Substitutions in a minibinder against a lytic transglycosylase domain-containing protein

The surface that the binder came to cover on its target, a lytic transglycosylase domain-containing protein, was mostly helical, with a short stretch of loop, and mixed nonpolar with charged side chains. The binder was a helical miniprotein of 72 residues. All structures and binding outcomes were computed, and none was measured.

Target sequence: MSTIKFKSLLFVSLMGLFASNNSVAGDIESSVFGEIGRTYHIDPHLLYAVALQESNRKSDRRFYVRPHPFTLNSAGRSYYFSDYDAAEKKLLELLKTNKSVDIGIMQINSYWHKDKIPSGKITDLLDPKINVELGAKILKHSLASSKDPCIAVGHYHSWNDDLAAPYGCKVLRIYRNLVNWETR

Starting binder sequence: NDDGENTEEDLDKMDFMLLLAMQALRKSKLSPKKKRKYKRKILKIMRDEKNAKKKYKKLKKAKKEIEEDDAQ

Predicted starting complex, target first:
């Protein structure tokens, strides 16, 4: 007579171990930001700071907030989805009436950056790895664009220096806070 | 922290120097042991120094030390 009950007990134990390994802020290096940062020679905490600024859902628990991979912004309105399929459906709907949609975890603009998508398929920007790779390339260009630190970072968001400076200063403050968190 | 000593401009410059020091360390060919040592030094500066201008100077010095060690 087989002992099927023992297999069920092992499965439950394994799932409990996976749940306990989750960390809020300590895993930036092991994330897509760490992988892309190593590949493109950009500090992953800066990439994460930009992603937080771009796709962070506003929350009372700011230290536990993460960049949101299925985020869309169109005509000043933000949309947040729990899965790829819902975000994709809405993205295609929005693109029927507006060529300029900010897409995904680093808010890549569809109008300005569609030529840089390897597949040519705009919905691939919902993939966090593809999104962060393009975001890293844009940020590298932005960092080389000015001697003013806030403007240099802020050119990720806008080439208008009056808009770039406050954005870049906010990102650098997020970056500092992320680095300070590691001193704990 | 004194109200009149840490301007927003000083904090912004310090934040950028932190980024540059960390980037220099990340790009270096120093051993993993040396990279951990320099990272701890940078993080100690961030923790212990309260004045943004002094923090900037210490971070700039740390960045230069990293670059010189990397160059041999």
């Amino acid at each position: 007579m087989s002992t099927i009950k023992f297999k069920s007990l092992l499965f439950v134990s394994l799932m409990g171990l996976f749940a306990s390994n989750n960390s809020v802020a300590g895993d930036i290096e092991s994330s897509v930001f760490g992988e892309i940062g190593r590949t493109y020679h950009i500090d992953p905490h800066l990439l994460y700071a930009v992603a937080l600024q771009e796709s962070n859902r506003k929350s009372d628990r700011r230290f536990y907030v993460r960049p949101h991979p299925f985020t869309l912004n169109s005509a000043g309105r933000s949309y947040y989805f729990s899965d790829y399929d819902a975000a994709e459906k809405k993205l295609l709907e929005l693109l029927k009436t507006n060529k300029s949609v900010d897409i995904g975890i680093m808010q890549i603009n569809s109008y300005w950056h569609k030529d840089k998508i390897p597949s040519g398929k705009i919905t691939d920007l919902l993939d966090p790895k593809i999104n962060v790779e393009l975001g890293a390339k844009i940020l590298k260009h932005s960092l080389a664009s000015s001697k003013d630190p806030c403007i240099a970072v802020g050119h990720y968001h806008s080439w208008n220096d009056d808009l770039a400076a406050p954005y870049g200063c906010k990102v650098l403050r997020i970056y500092r806070n992320l680095v300070n968190w590691e001193t704990r | 922290n004194d109200d009149g000593e840490n301007t927003e401009e000083d904090l912004d410059k310090m934040d950028f120097m932190l980024l540059l020091a960390m980037q220099a360390l990340r790009k270096s060919k120093l051993s993993p042991k040396k990279k951990r040592k320099y990272k701890r030094k940078i993080l100690k500066i961030m923790r212990d120094e309260k004045n943004a201008k002094k923090k900037y100077k210490k971070l700039k010095k740390a960045k230069k030390e990293i670059e010189e060690d990397d160059a041999q």

Each variant carried substitutions in the binder and was compared with the baseline, the best design up to that point. The starting design could not be placed reliably on the target, so its contacts were unknown.

The first variant combined D12→Y and Q23→G in helix 1. It was predicted to bind worse, and its placement remained uncertain. Glycine may have destabilized the helix, but the two effects could not be separated.

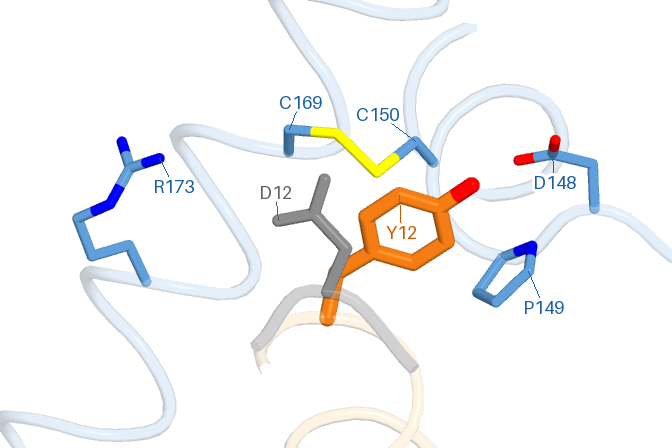
D12→Y is shown with the old side chain in gray, the new in orange, and target P149, C150, C169 and R173 in blue. Here and below, any dashes link polar atoms that lie close in one sampled model; the text follows the consensus of the predictions, so the two can differ.

L19→M replaced a branched side chain in helix 1 with a more flexible one. Predicted affinity fell, and no dependable binding mode emerged to explain why.

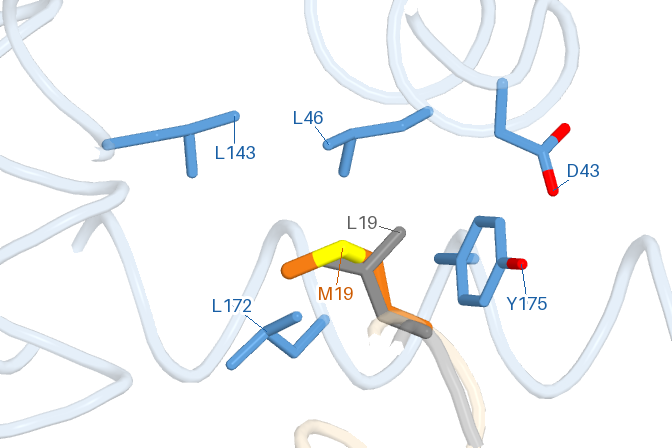
L19→M is shown with target L46, L143, L172 and Y175.

M14→F introduced an aromatic ring earlier in the same helix. Predicted binding was essentially unchanged and the complex remained ill-defined, so methionine was retained.

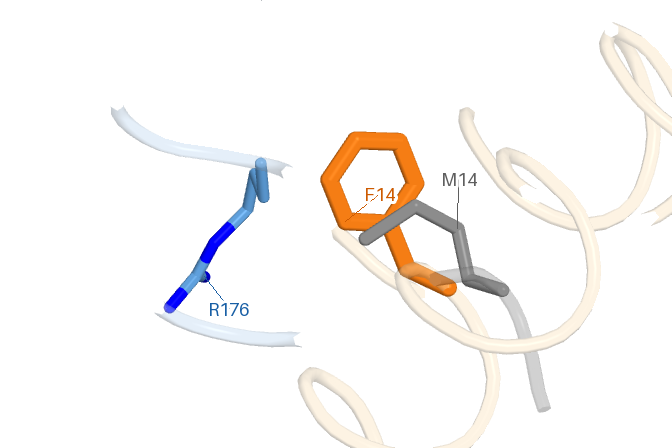
M14→F is shown with target R176.

L11→E in helix 1 and L43→K in helix 2 exchanged two leucines for charged residues. The calculation disfavored the pair. Loss of nonpolar surface was a possible cause, though there was no reliable structure to support it.

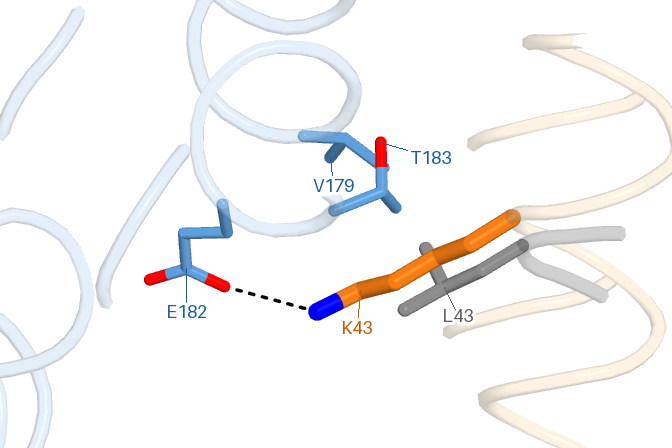
L43→K is shown with target V179, E182 and T183.

M22→Y and Q23→Y placed adjacent tyrosines in helix 1. Together they were predicted to diminish binding. The modelled position was again too doubtful to interpret.

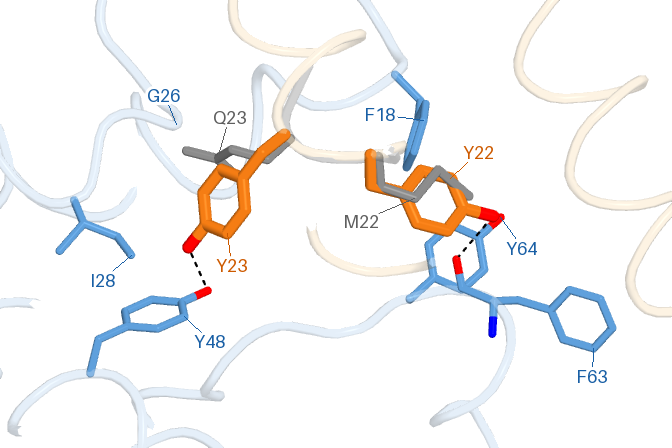
M22→Y and Q23→Y are shown with target F18, I28, Y48, F63 and Y64, with the old binder superimposed on the new pose.

L19→Y put an aromatic ring bearing a hydroxyl into helix 1. It was predicted to boost binding and became the baseline. The binder now took a defined position, with Y19 against target L46, L172 and Y175. The ring probably filled this nonpolar patch better than leucine or methionine could.

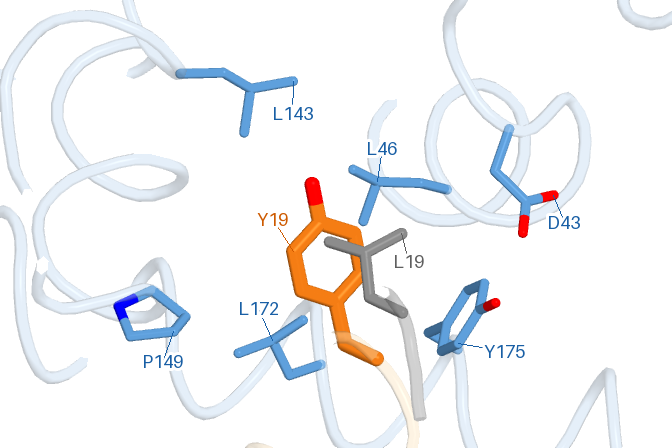
L19→Y is shown with target D43, L46, P149, L172 and Y175.

M22→F altered a helix 1 residue that rested against target Y175. Predicted affinity fell, and the defined placement was lost. A rigid ring may have adapted to the tyrosine less readily than methionine did.

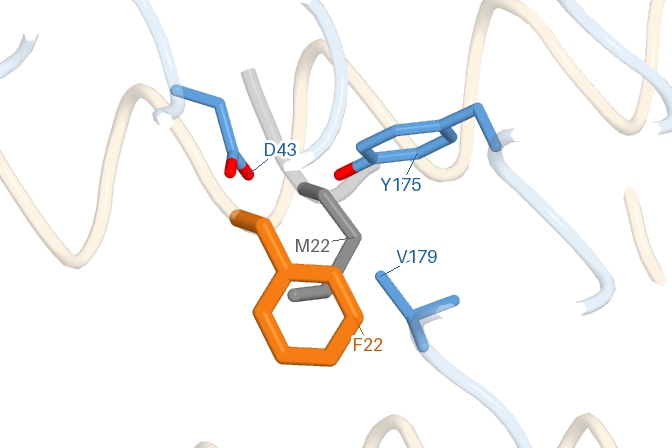
M22→F is shown with target D43, Y175 and V179.

D15→E lengthened a helix 1 side chain that touched target L172 and formed a salt bridge with target R176. The variant was predicted to bind far worse and could not be positioned with confidence. Because the charge was conserved, the reach of the carboxylate probably mattered.

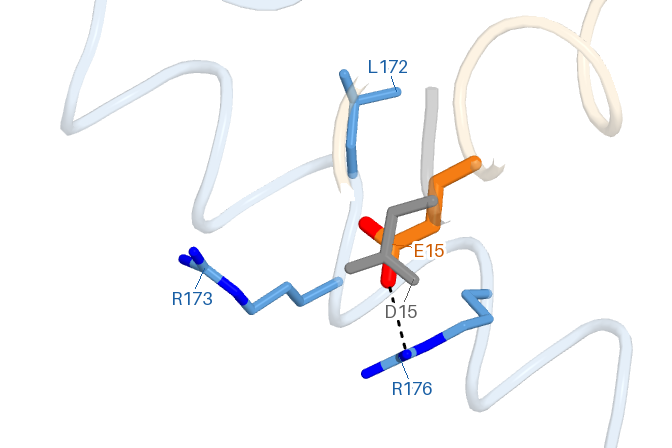
D15→E is shown with target L172, R173 and R176.

Y19→W and L43→F enlarged two binder residues, the first lying against target L46, L172 and Y175, the second against target V179 and T183. The calculation disfavored the combination and gave no clear binding mode. Either larger ring could have crowded the interface.

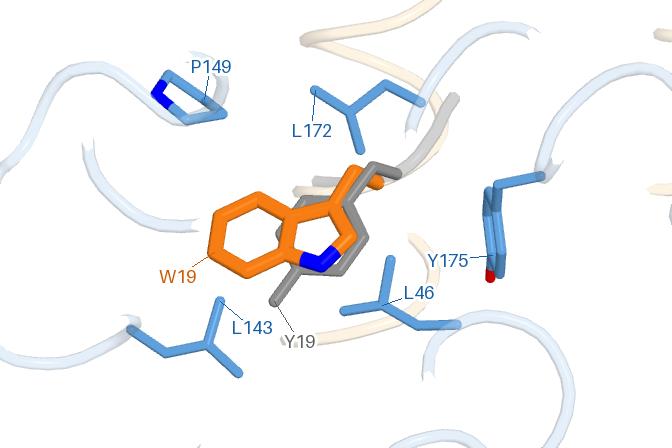
Y19→W is shown with target L46, P149, L172 and Y175.

Y19→H substituted a smaller, more polar ring for the tyrosine on the same target patch. Predicted affinity fell sharply, and the binder's location became uncertain. Histidine presumably offered too little nonpolar surface to the target's leucines.

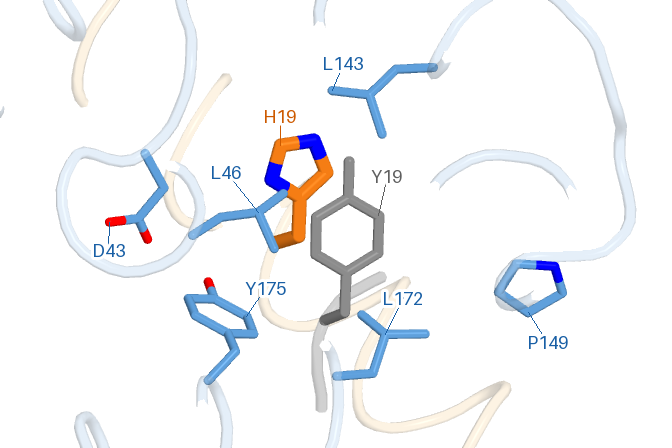
Y19→H is shown with target D43, L46, L172 and Y175.

D12→Y was next paired with F16→W in helix 1. Binder D12 had touched target C169 and formed a salt bridge with target R173, while binder F16 lay on target P149 and C150. Predicted binding stayed about level, and neither substitution was kept. Y12 contacted target C150 and C169, and W16 reached target L143, P149 and L172. Binder Q23 gained contact with target I42 and a hydrogen bond to the backbone of target H41, binder Y19 traded target L172 for D43, and binder M22 left target Y175. The gains may have offset the losses, which included the salt bridge.

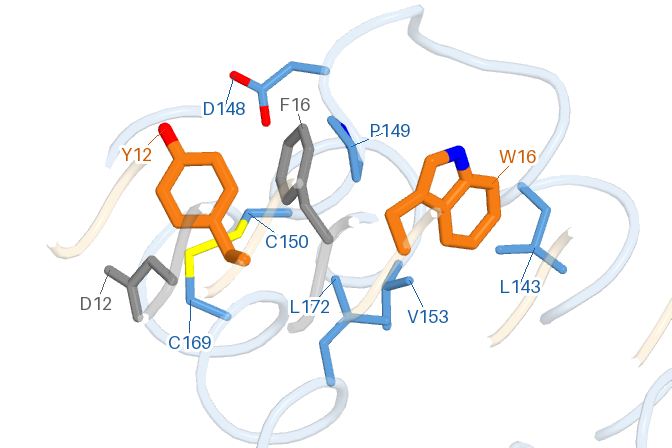
D12→Y and F16→W are shown with target L143, P149, C150, C169 and L172.

L11→V in helix 1 and K55→Q in helix 3 changed residues that had no persistent contact with the target. The pair was favored by the calculation, and both were carried forward. V11 only grazed target R173 and R176, and Q55 still had no lasting partner. Elsewhere, hydrogen bonds formed from binder Q23 to target D43 and from binder R26 to the backbone of target I42, while R26 left target P44 and binder L18 left target V179. A small shift toward the target loop may have helped, but neither substitution could be credited alone.

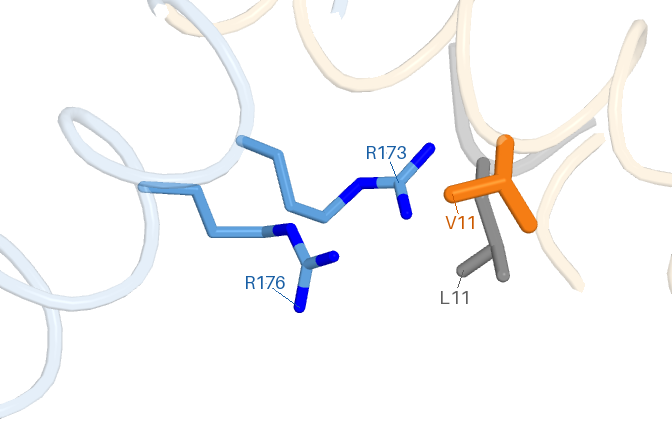
L11→V is shown with target R173 and R176.

D12→E and M14→L replaced the aspartate that engaged target C169 and R173 and the methionine that lay along target R176. They were predicted to diminish binding greatly. L14 still met R176, but E12 lost the salt bridge and the cysteine contact, merely brushing R173. Binder Q23 lost its hydrogen bond, although binder V11 and L18 settled against target R173 and V179, respectively. A misplaced carboxylate was a plausible cause, with a contribution from L14 not excluded.

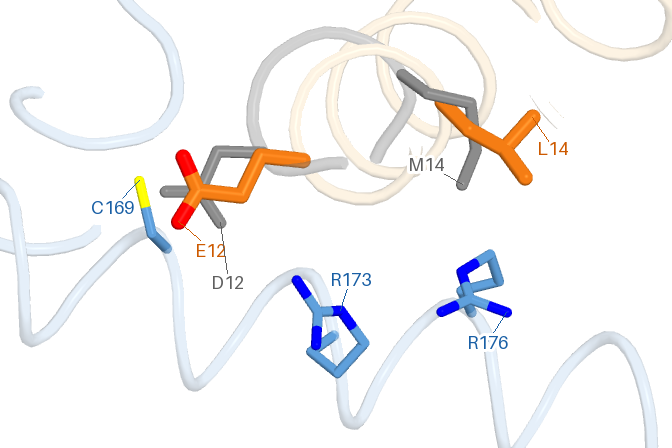
D12→E and M14→L are shown with target C169, R173 and R176.

Y19→F removed only the hydroxyl from the ring seated against target L46, L172 and Y175. The variant was predicted to bind worse. Phenylalanine kept those partners, but binder M22 parted from target Y175, and binder Q23 and R26 lost their hydrogen bonds to the target loop. The hydroxyl may therefore have helped to orient helix 1, although no hydrogen bond of its own was identified.

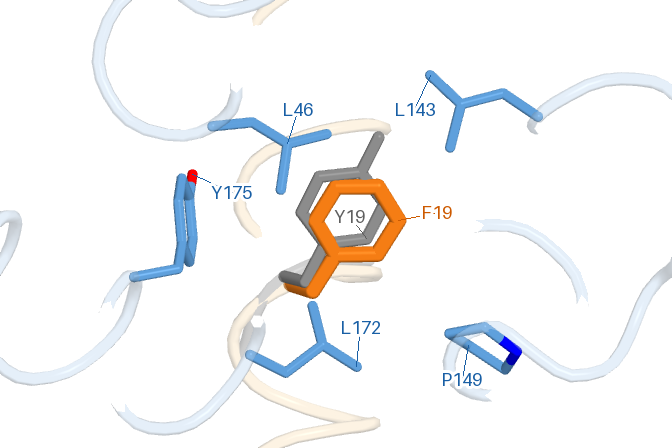
Y19→F is shown with target L46, P149, L172 and Y175.

M22→F was repeated on the newer baseline, where the methionine still touched target Y175. The calculation disfavored it. F22 lay against target V179 instead, and the loop hydrogen bonds of binder Q23 and R26 disappeared. R26 turned to target P44 and formed a salt bridge with target E29, which apparently did not compensate.

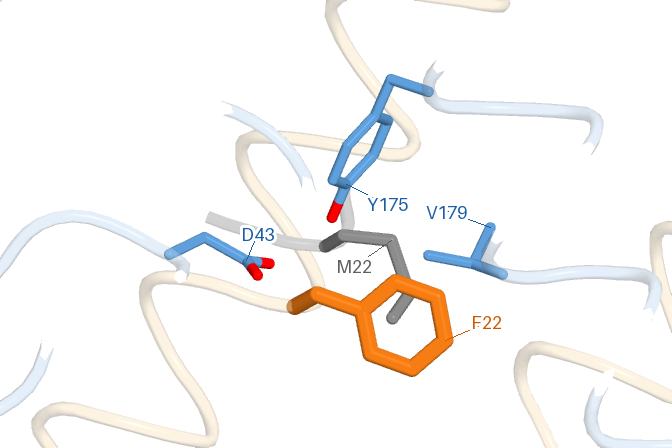
M22→F is shown with target D43, Y175 and V179.

F16→S exchanged the ring resting on target P149 for a small polar side chain. Predicted affinity rose markedly, and the variant became the baseline. Serine also touched P149, so the contacts did not explain the gain. Relief of crowding was conceivable, but the earlier variant with tryptophan here, alongside D12→Y, had shown no net penalty, which argued against a simple size rule.

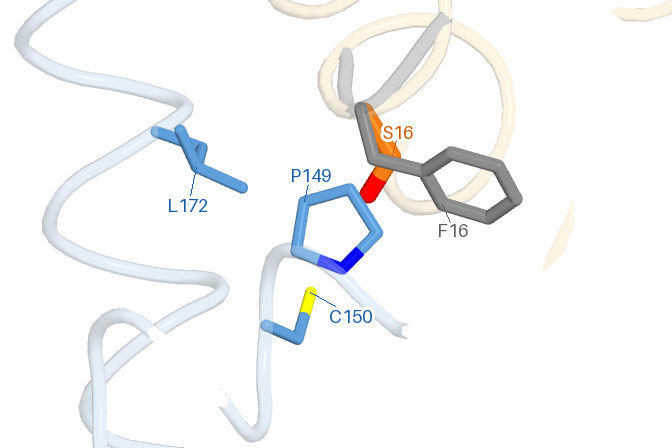
F16→S is shown with target P149, C150 and L172.

V11→E changed the residue that skimmed target R173 and R176, and R36→K changed a helix 2 residue with no regular target partner. Predicted affinity remained much the same, and the baseline was kept. E11 formed salt bridges with both target arginines, and binder D15 gained packing against R173. The cost of desolvating the added charge may have cancelled its attraction.

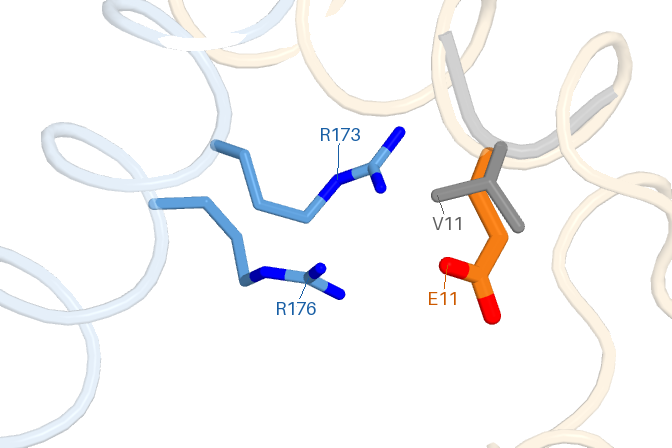
V11→E is shown with target R173 and R176.

D12→E was then combined with L43→G, altering the binder's partner for target C169 and R173 and removing the side chain that covered target V179 and T183. The variant was predicted to bind far worse and had no trustworthy placement. Both variants containing E12 thus fared badly, but here glycine could also have cost packing and helix stability.

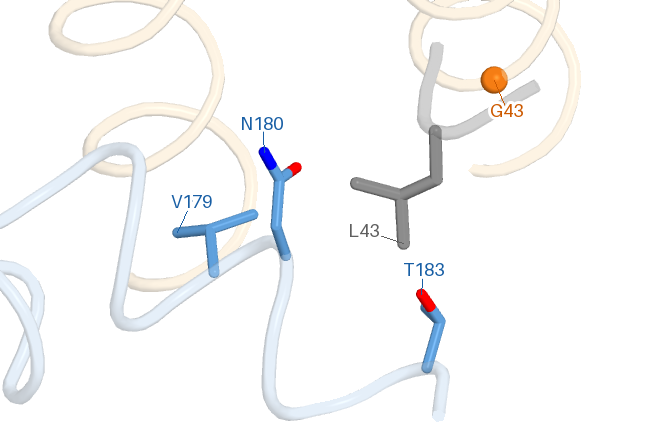
L43→G is shown with target V179, N180 and T183, with the variant superimposed on the earlier design's pose.

The best design overall carried L11→V, F16→S, L19→Y and K55→Q. It had a confidently modelled interface and was predicted to bind far better than the starting design.

Final binder sequence: NDDGENTEEDVDKMDSMLYLAMQALRKSKLSPKKKRKYKRKILKIMRDEKNAKKQYKKLKKAKKEIEEDDAQ

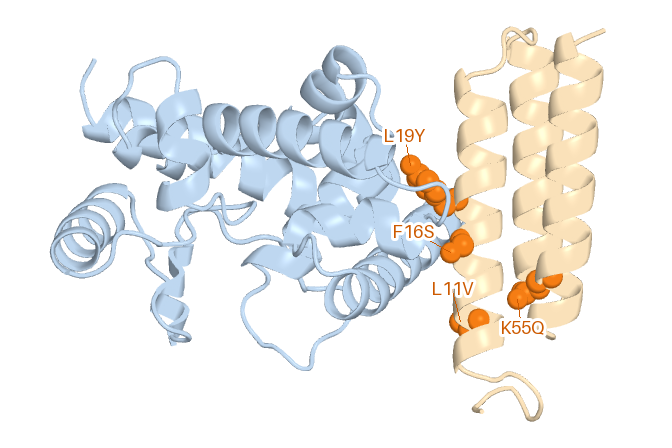
The final complex is shown with the target in pale blue, the binder in pale orange, and side chains that differ from the start as orange spheres.

The predictions favored an interface carried mainly by binder helix 1. Tyrosine at position 19, against target L46, P149, L172 and Y175, was preferred to leucine, methionine, phenylalanine and histidine. Aspartate at 15 formed salt bridges with target R173 and R176, and aspartate at 12 also paired with R173. Serine was strongly preferred to phenylalanine at 16, beside target P149, and flexible methionine suited position 22, on target Y175. Binder Q23 and R26 met target D43 in the loop. From helix 2, L43 covered target V179 and T183, M46 touched target R176, and K39 paired with target E182, though none of these was varied alone.

The calculations argued most clearly against glutamate at binder position 15 and histidine at 19, and also against phenylalanine at 16, 19 or 22. Glutamate at 12, tryptophan at 19 and replacements of binder Q23 or L43 were disfavored only in combinations, so those cautions were less certain. Extra salt bridges from position 11 brought no evident predicted benefit, suggesting that the target's arginines were best served by short, well-placed acidic side chains.